Client: How does a nanobody grip a surface that is mostly polar, with acidic and basic side chains mixed together and little hydrophobic area? That is the problem at this site on a bacterial DUF520 family protein.

The target sequence is: MPTFDIVSKYDIQEVENSVNMVTRDITNRYDFRGSDTTITFNKKEGSIKIESDSDMRISAVRDMLEKRAIGRSVALKTFKFNDIEKGSGMTVRQKVELQEGISKENAKKVNKMIKDREKNR

The starting nanobody is: QVQLQESGGGLVQSGGSLRLSCAASRNIFSFIIMGWYRQAPGNQRELVASIADTGSTYYVDSVKGRFTISRDIAENTVYLQMNSLNPEDTAVYYCKGQILERAVQYKYWGKGTQVTVSS

Computed backbone of the complex, before any changes:
């Protein structure tokens, strides 16, 4: 089996840690009082769901997620923020798809493979 | 299994006081937030007060200065002290607790306790 993949998978545990930290931020912020705002990570689907009562609060949760993710070395390109959609009743929601990319480690391996192929010509 | 049990409801005259208790089957610090909600007949269930695991409290405007949420860590109990009660406070009061586990929030409700405030 190959020893590495060209496509880097995001660190599931660090995304989970980031979402947990955002949930705690929401529960402790006075400006979210009574808003019924939640953020949930679906590990099997590879997505995050943000639900709230306003676009303004959705944007605030996005900002918190990005800040917490940076602090945990999760690249912001990991997150694809879809359009904000209407939920049931007066709620709004935003689905965040988690994307894979090429890591520095895998990029180094690819470069080495190319150099090795040039030598063996 | 997580269980929440309310007590302390009853009939009280306007201007009176009651203290509600919510006994948890677990250490109350395992809940990221606990709170009291109430529902009058024909109305939606509404938040009254909450307390986060950090100790941070929140009250809806209609109860500020009259109600106080608190906790007793040793007894695994959250309280709602209700003073200066009026007939509009009449409702079933529910305890709610939320546990955060692996980026999923789990919500637990008690069965409720009736508070009736007579004129």

Consultant: Polar groups give up water when buried, so they need replacement partners. Numbering each chain sequentially, the binder's Asp53, Arg102 and Lys107 start out in salt bridges with the target's Arg24, Glu16 and Asp36, respectively. CDR3 lies against a target helix and strand, while CDR2 reaches the loop carrying target Arg33. Every structure and binding verdict here comes from computation, not from experiment.

Client: What does Y58F/R102G/A103S do?

Consultant: It is predicted to diminish binding sharply. In the starting design, binder Tyr58 rests against target Tyr30 and Arg33, and binder Arg102 pairs with target Glu16. Binder Ala103 nestles among target Glu16, Val19 and Phe41, its backbone hydrogen-bonded to target Asn20 and Phe41. The mutant has no reliable docked position, and the three swaps cannot be judged separately. The start remains the best design so far.

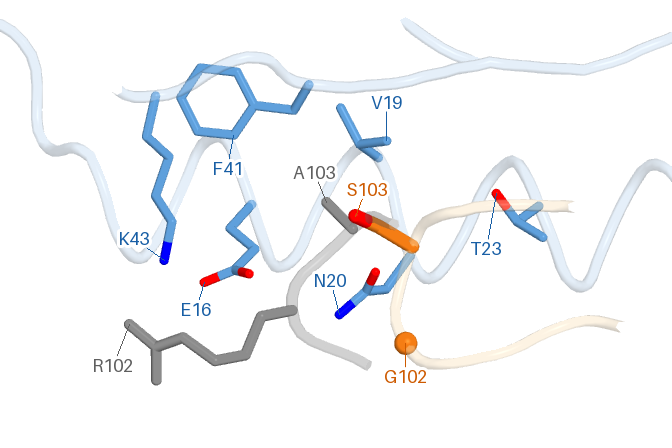
A103S and R102G near target Glu16, Val19, Asn20 and Phe41, with old side chains gray, new ones orange and target residues blue. Throughout, dashed lines are the polar contacts of just the one model drawn; a bond that most other predictions lack is treated as absent in the text.

Client: And A103R alone, in CDR3?

Consultant: This mutant is predicted to bind far more weakly, and is dropped. No convincing complex emerges. Alanine's methyl group sits snugly between the target's helix and strand, so arginine probably cannot fit without pulling the backbone hydrogen bonds apart.

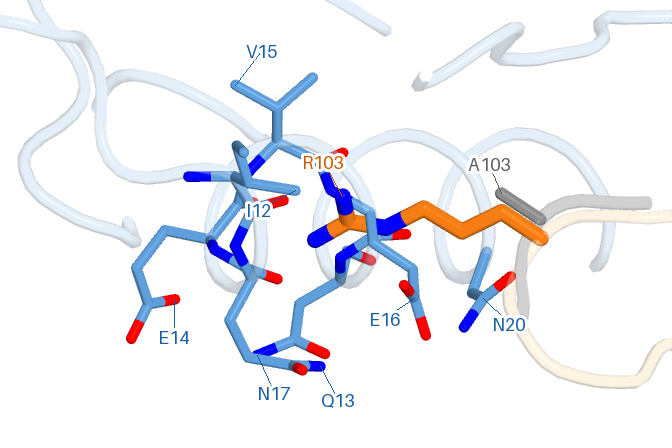
A103R laid onto the earlier design's pose, near target Gln13, Glu16, Asn17 and Asn20.

Client: What about A52N, in CDR2?

Consultant: It comes out far ahead in the prediction. Alanine only grazes target Asn28, whereas asparagine hydrogen-bonds to that residue and to the backbone of target Thr27. A short amide apparently reaches polar groups that a methyl cannot satisfy. This becomes the best design so far.

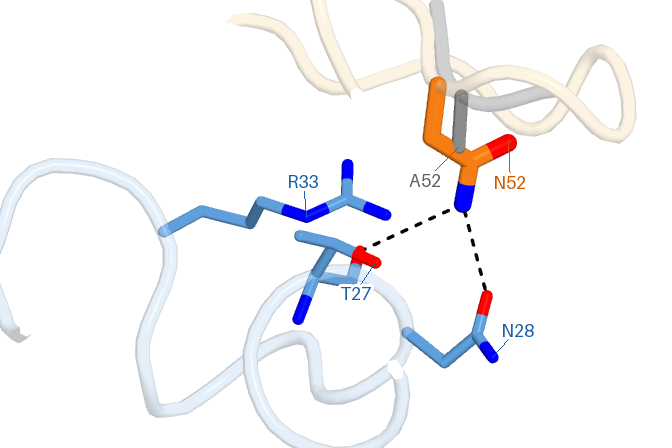
A52N with target Thr27, Asn28 and Arg33.

Client: How does D53I/R102M fare on top of that?

Consultant: It is predicted to bind much worse, so neither swap stays. Binder Asp53 pairs with target Arg24, while binder Arg102 now lies against target Glu16 without a salt bridge, near the like charge of target Lys43. With both replaced by hydrophobic residues, the nanobody cannot be placed with confidence. Removing charges from so polar an interface is a plausible cause, though either swap could be responsible.

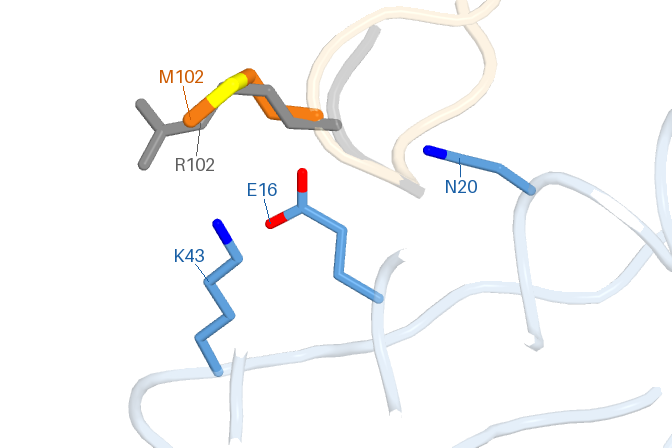
R102M overlaid on the earlier design's pose, beside target Glu16, Asn20 and Lys43.

Client: What happens with N52S/L100Q?

Consultant: The pair falls far behind in the prediction and is set aside. Serine may be too short for the hydrogen bonds that binder Asn52 makes to target Thr27 and Asn28. In CDR3, glutamine may poorly replace the nonpolar surface that Leu100 lays against target Asn20 and Thr23. The mutant yields no dependable structure to check either idea.

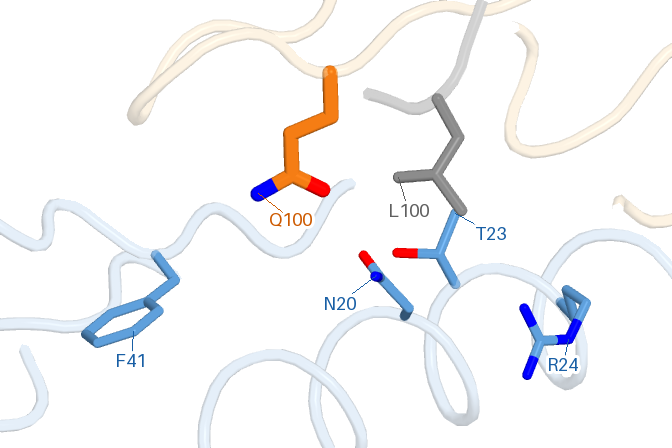
L100Q with target Asn20, Thr23, Arg24 and Phe41.

Client: What about Y58S, in CDR2?

Consultant: Predicted binding is about unchanged. Serine gives up the ring's contact with target Tyr30 but still touches target Arg33. That arginine gains a hydrogen bond from the backbone of binder Tyr59 and a salt bridge with binder Asp61, although the positive binder Lys64 also comes close. Gains and losses seem to cancel, and the swap is not kept.

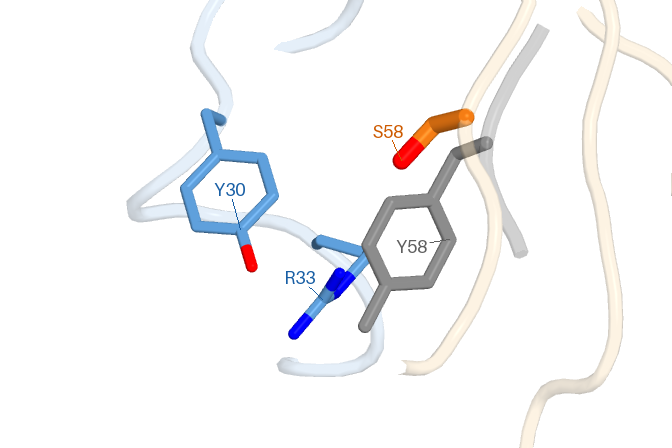
Y58S with target Tyr30 and Arg33.

Client: And D53E/Q98N?

Consultant: This mutant is predicted to bind more tightly, and both swaps carry forward. Binder Glu53 keeps the salt bridge to target Arg24 and now also lies against that side chain, plausibly thanks to its extra methylene. Position 98 in CDR3 has no lasting target contact before or after, and binder Gln105 loses touch with target Thr38. Glu53 offers the visible explanation, but its effect is not isolated.

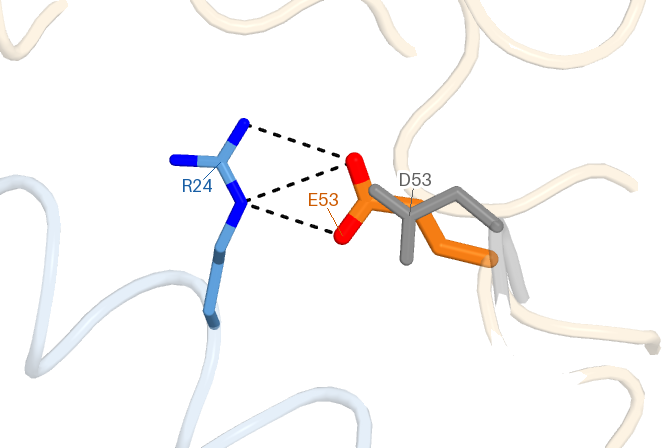
D53E with target Arg24.

Client: What comes of F29L/I33L/E53D?

Consultant: It is predicted to diminish binding, so the best design so far stands. Aspartate retains the salt bridge to target Arg24 but loses the extra packing. In CDR1, Leu33 loses isoleucine's faint contact with target Thr27, and position 29 has no steady contact either way. That fits a preference for glutamate at 53, though the CDR1 swaps may contribute.

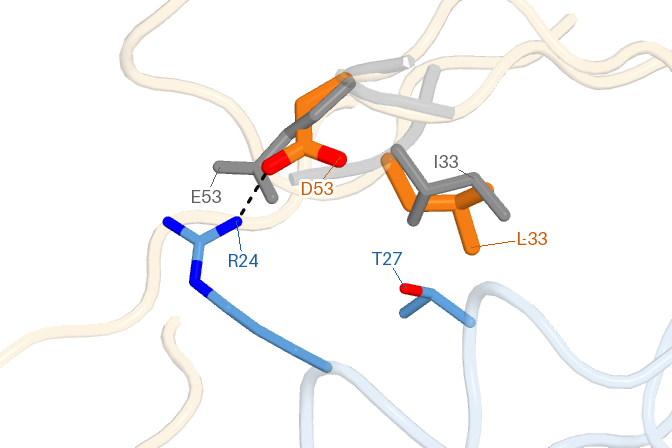
E53D and I33L with target Arg24 and Thr27.

Client: How about T57L/Y58S/Y59F, all in CDR2?

Consultant: Together they are predicted to boost binding, giving a new best design so far. Binder position 57 loses a glancing contact with target Arg33, but Ser58 stays against that arginine and the backbone of Phe59 hydrogen-bonds to it. The binder's framework joins in, with Leu47 touching the arginine and Asp61 forming a salt bridge. Y58S alone gives a similar arrangement without a net gain in an earlier design, so the benefit seems to depend on the combination or its background.

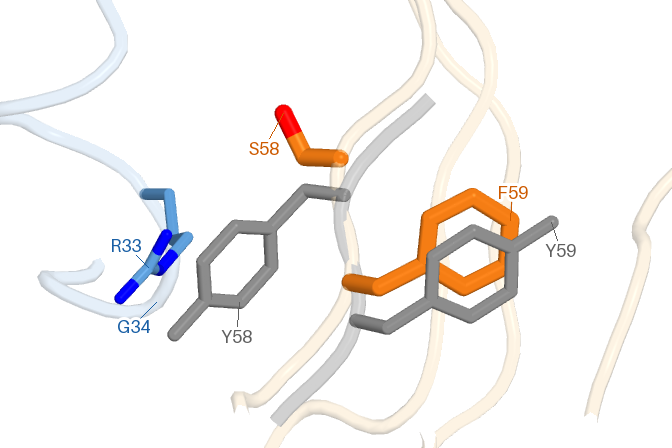
Y58S and Y59F with target Arg33 and Gly34.

Client: What does reversing a CDR3 charge with R102D do?

Consultant: The mutant is predicted to bind more weakly, and arginine stays. Aspartate still touches target Glu16, as arginine does, but it puts two negative charges side by side. Their repulsion is the likely cost.

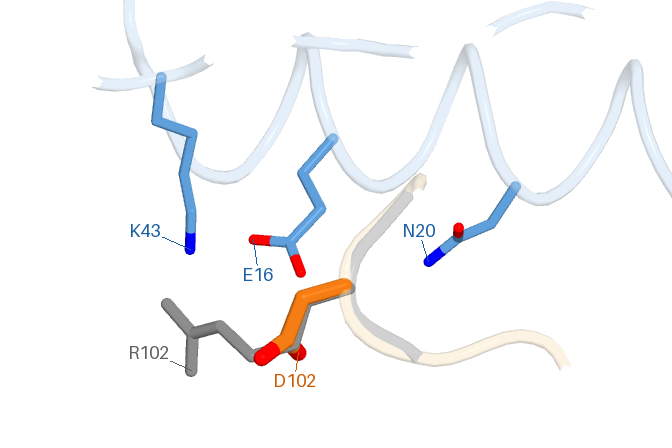
R102D with target Glu16, Asn20 and Lys43.

Client: And A103G/V104T, just along the loop?

Consultant: That comes out behind in the prediction and is not adopted. Glycine preserves the backbone hydrogen bonds to target Asn20 and Phe41 but loses alanine's packing against target Glu16, Val19 and Phe41. Threonine sits against target Thr40, as valine does. The missing methyl is the likelier cause, although the swaps are not separated.

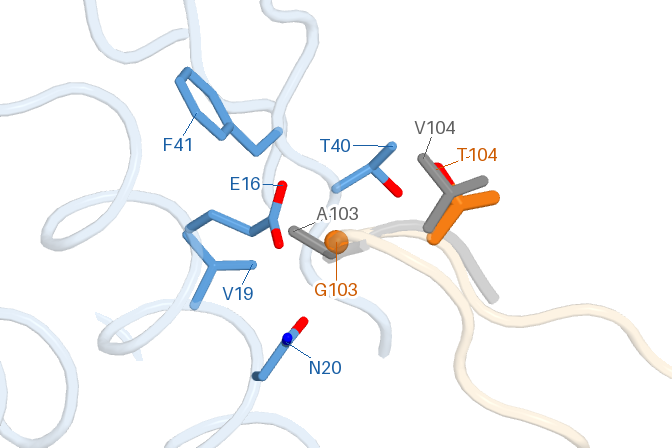
A103G and V104T with target Glu16, Val19, Asn20, Thr40 and Phe41.

Client: What about A103I?

Consultant: It is predicted to bind far worse, so alanine remains. No trustworthy bound arrangement appears. Isoleucine is chemically suited to target Val19 and Phe41, yet it fares as poorly as arginine, which suggests that size is the limit here.

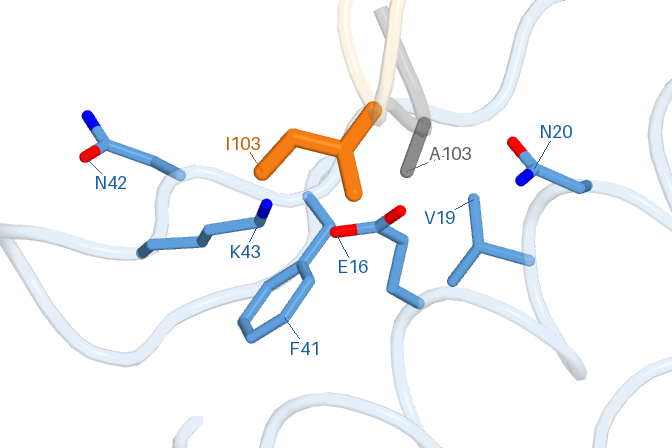
A103I laid onto the earlier design's pose, among target Glu16, Val19, Asn20 and Phe41.

Client: How does K96R, at the base of CDR3, compare?

Consultant: It comes out about level in the prediction, and lysine is retained. Both side chains form a salt bridge with target Asp36, so either form of positive charge appears to serve.

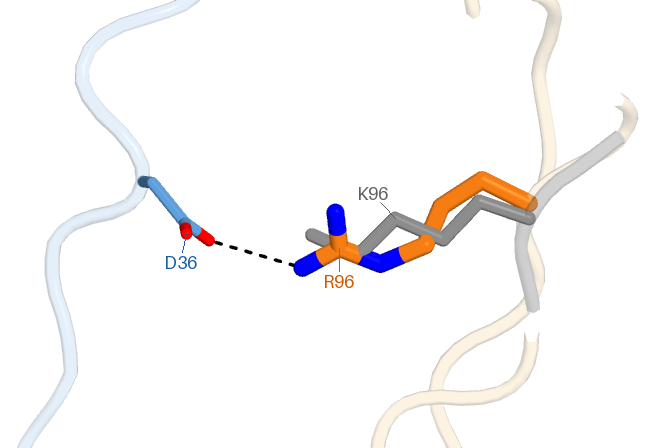
K96R with target Asp36.

Client: What about Y106L, also in CDR3?

Consultant: This swap is predicted to diminish binding and is left out. Neither residue keeps steady contact with the target, so the contacts do not explain the result. Tyrosine might help support the loop's shape.

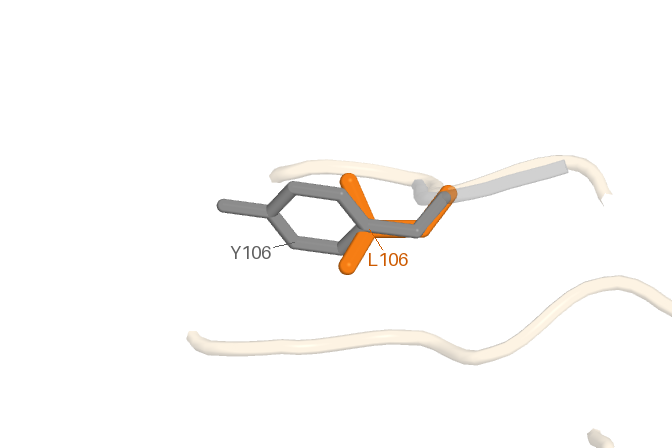
Y106L, with no target residue close enough to be drawn.

Client: And R102L?

Consultant: The prediction puts it far behind, so it is discarded. Arginine lies against target Glu16, whereas the leucine mutant finds no well-defined placement. Aspartate is less damaging here despite its repulsion, so charge is probably only part of the story. A hydrophobic side chain may be ill suited to the polar surroundings of target Glu16, Asn20 and Lys43.

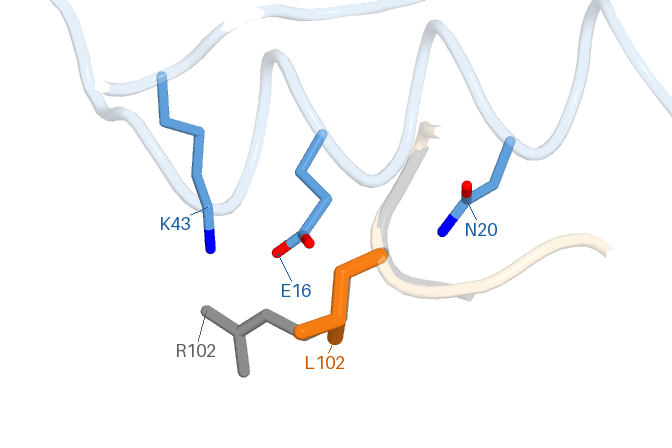
R102L with target Glu16, Asn20 and Lys43.

Client: What does I32Q do in CDR1?

Consultant: It is predicted to bind much more weakly and is not kept. Binder Ile32 only brushes target Thr23, Arg24 and Thr27, yet the mutant has no credible docked structure. Such light contacts hardly explain so large a loss. Isoleucine may instead help hold the binder's loops in position.

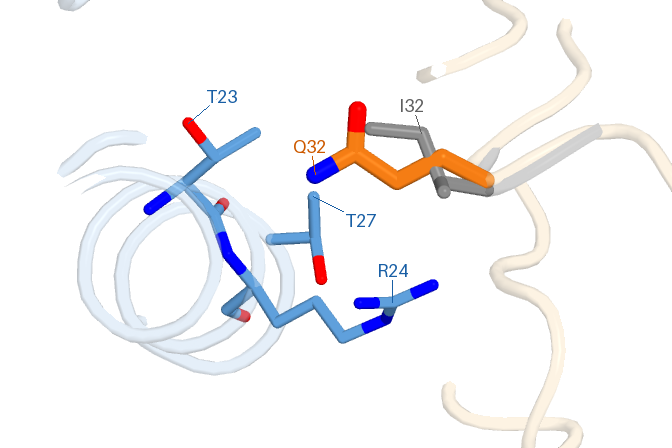
I32Q overlaid on the earlier design's pose, near target Thr23, Arg24 and Thr27.

Client: Which design is best overall?

Consultant: The one carrying A52N/D53E/T57L/Y58S/Y59F/Q98N. It is predicted to bind far more tightly than the start, and its interface is modelled with confidence.

Its sequence is: QVQLQESGGGLVQSGGSLRLSCAASRNIFSFIIMGWYRQAPGNQRELVASINETGSLSFVDSVKGRFTISRDIAENTVYLQMNSLNPEDTAVYYCKGNILERAVQYKYWGKGTQVTVSS

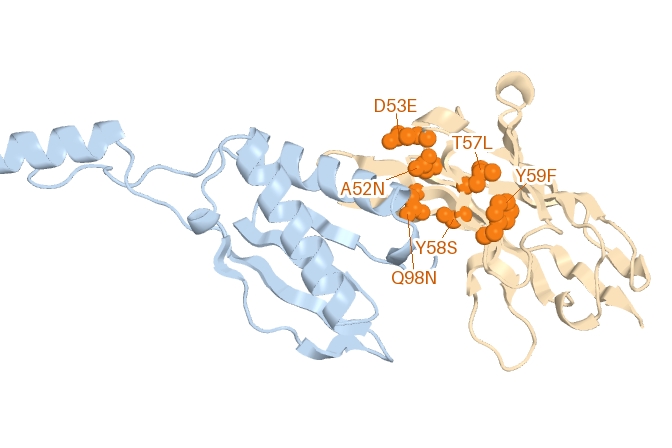
The whole final complex, with the target pale blue, the binder pale orange and side chains that differ from the start as orange spheres.

Client: So what does this target want from a binder?

Consultant: In CDR2, the predictions favor polar side chains with suitable reach. The clearest case is Asn52, hydrogen-bonded to target Thr27 and Asn28, followed less certainly by Glu53 against target Arg24. They also favor surrounding target Arg33 with the binder's Leu47, Ser58, Asp61 and Phe59 backbone.

In CDR3, they favor alanine at 103, which appears to fill the space by target Val19 and Phe41 while letting the backbones pair, and arginine at 102 beside target Glu16. The best design also keeps Leu100 against target Asn20 and Thr23, and positive charges at 96 and 107 for target Asp36, with lysine or arginine serving at 96.

The predictions argue against bulk at binder position 103, and probably glycine too, and against an acidic or hydrophobic residue at 102. They also favor leaving binder Ile32 and Tyr106 in place, even though these make little or no contact with the target.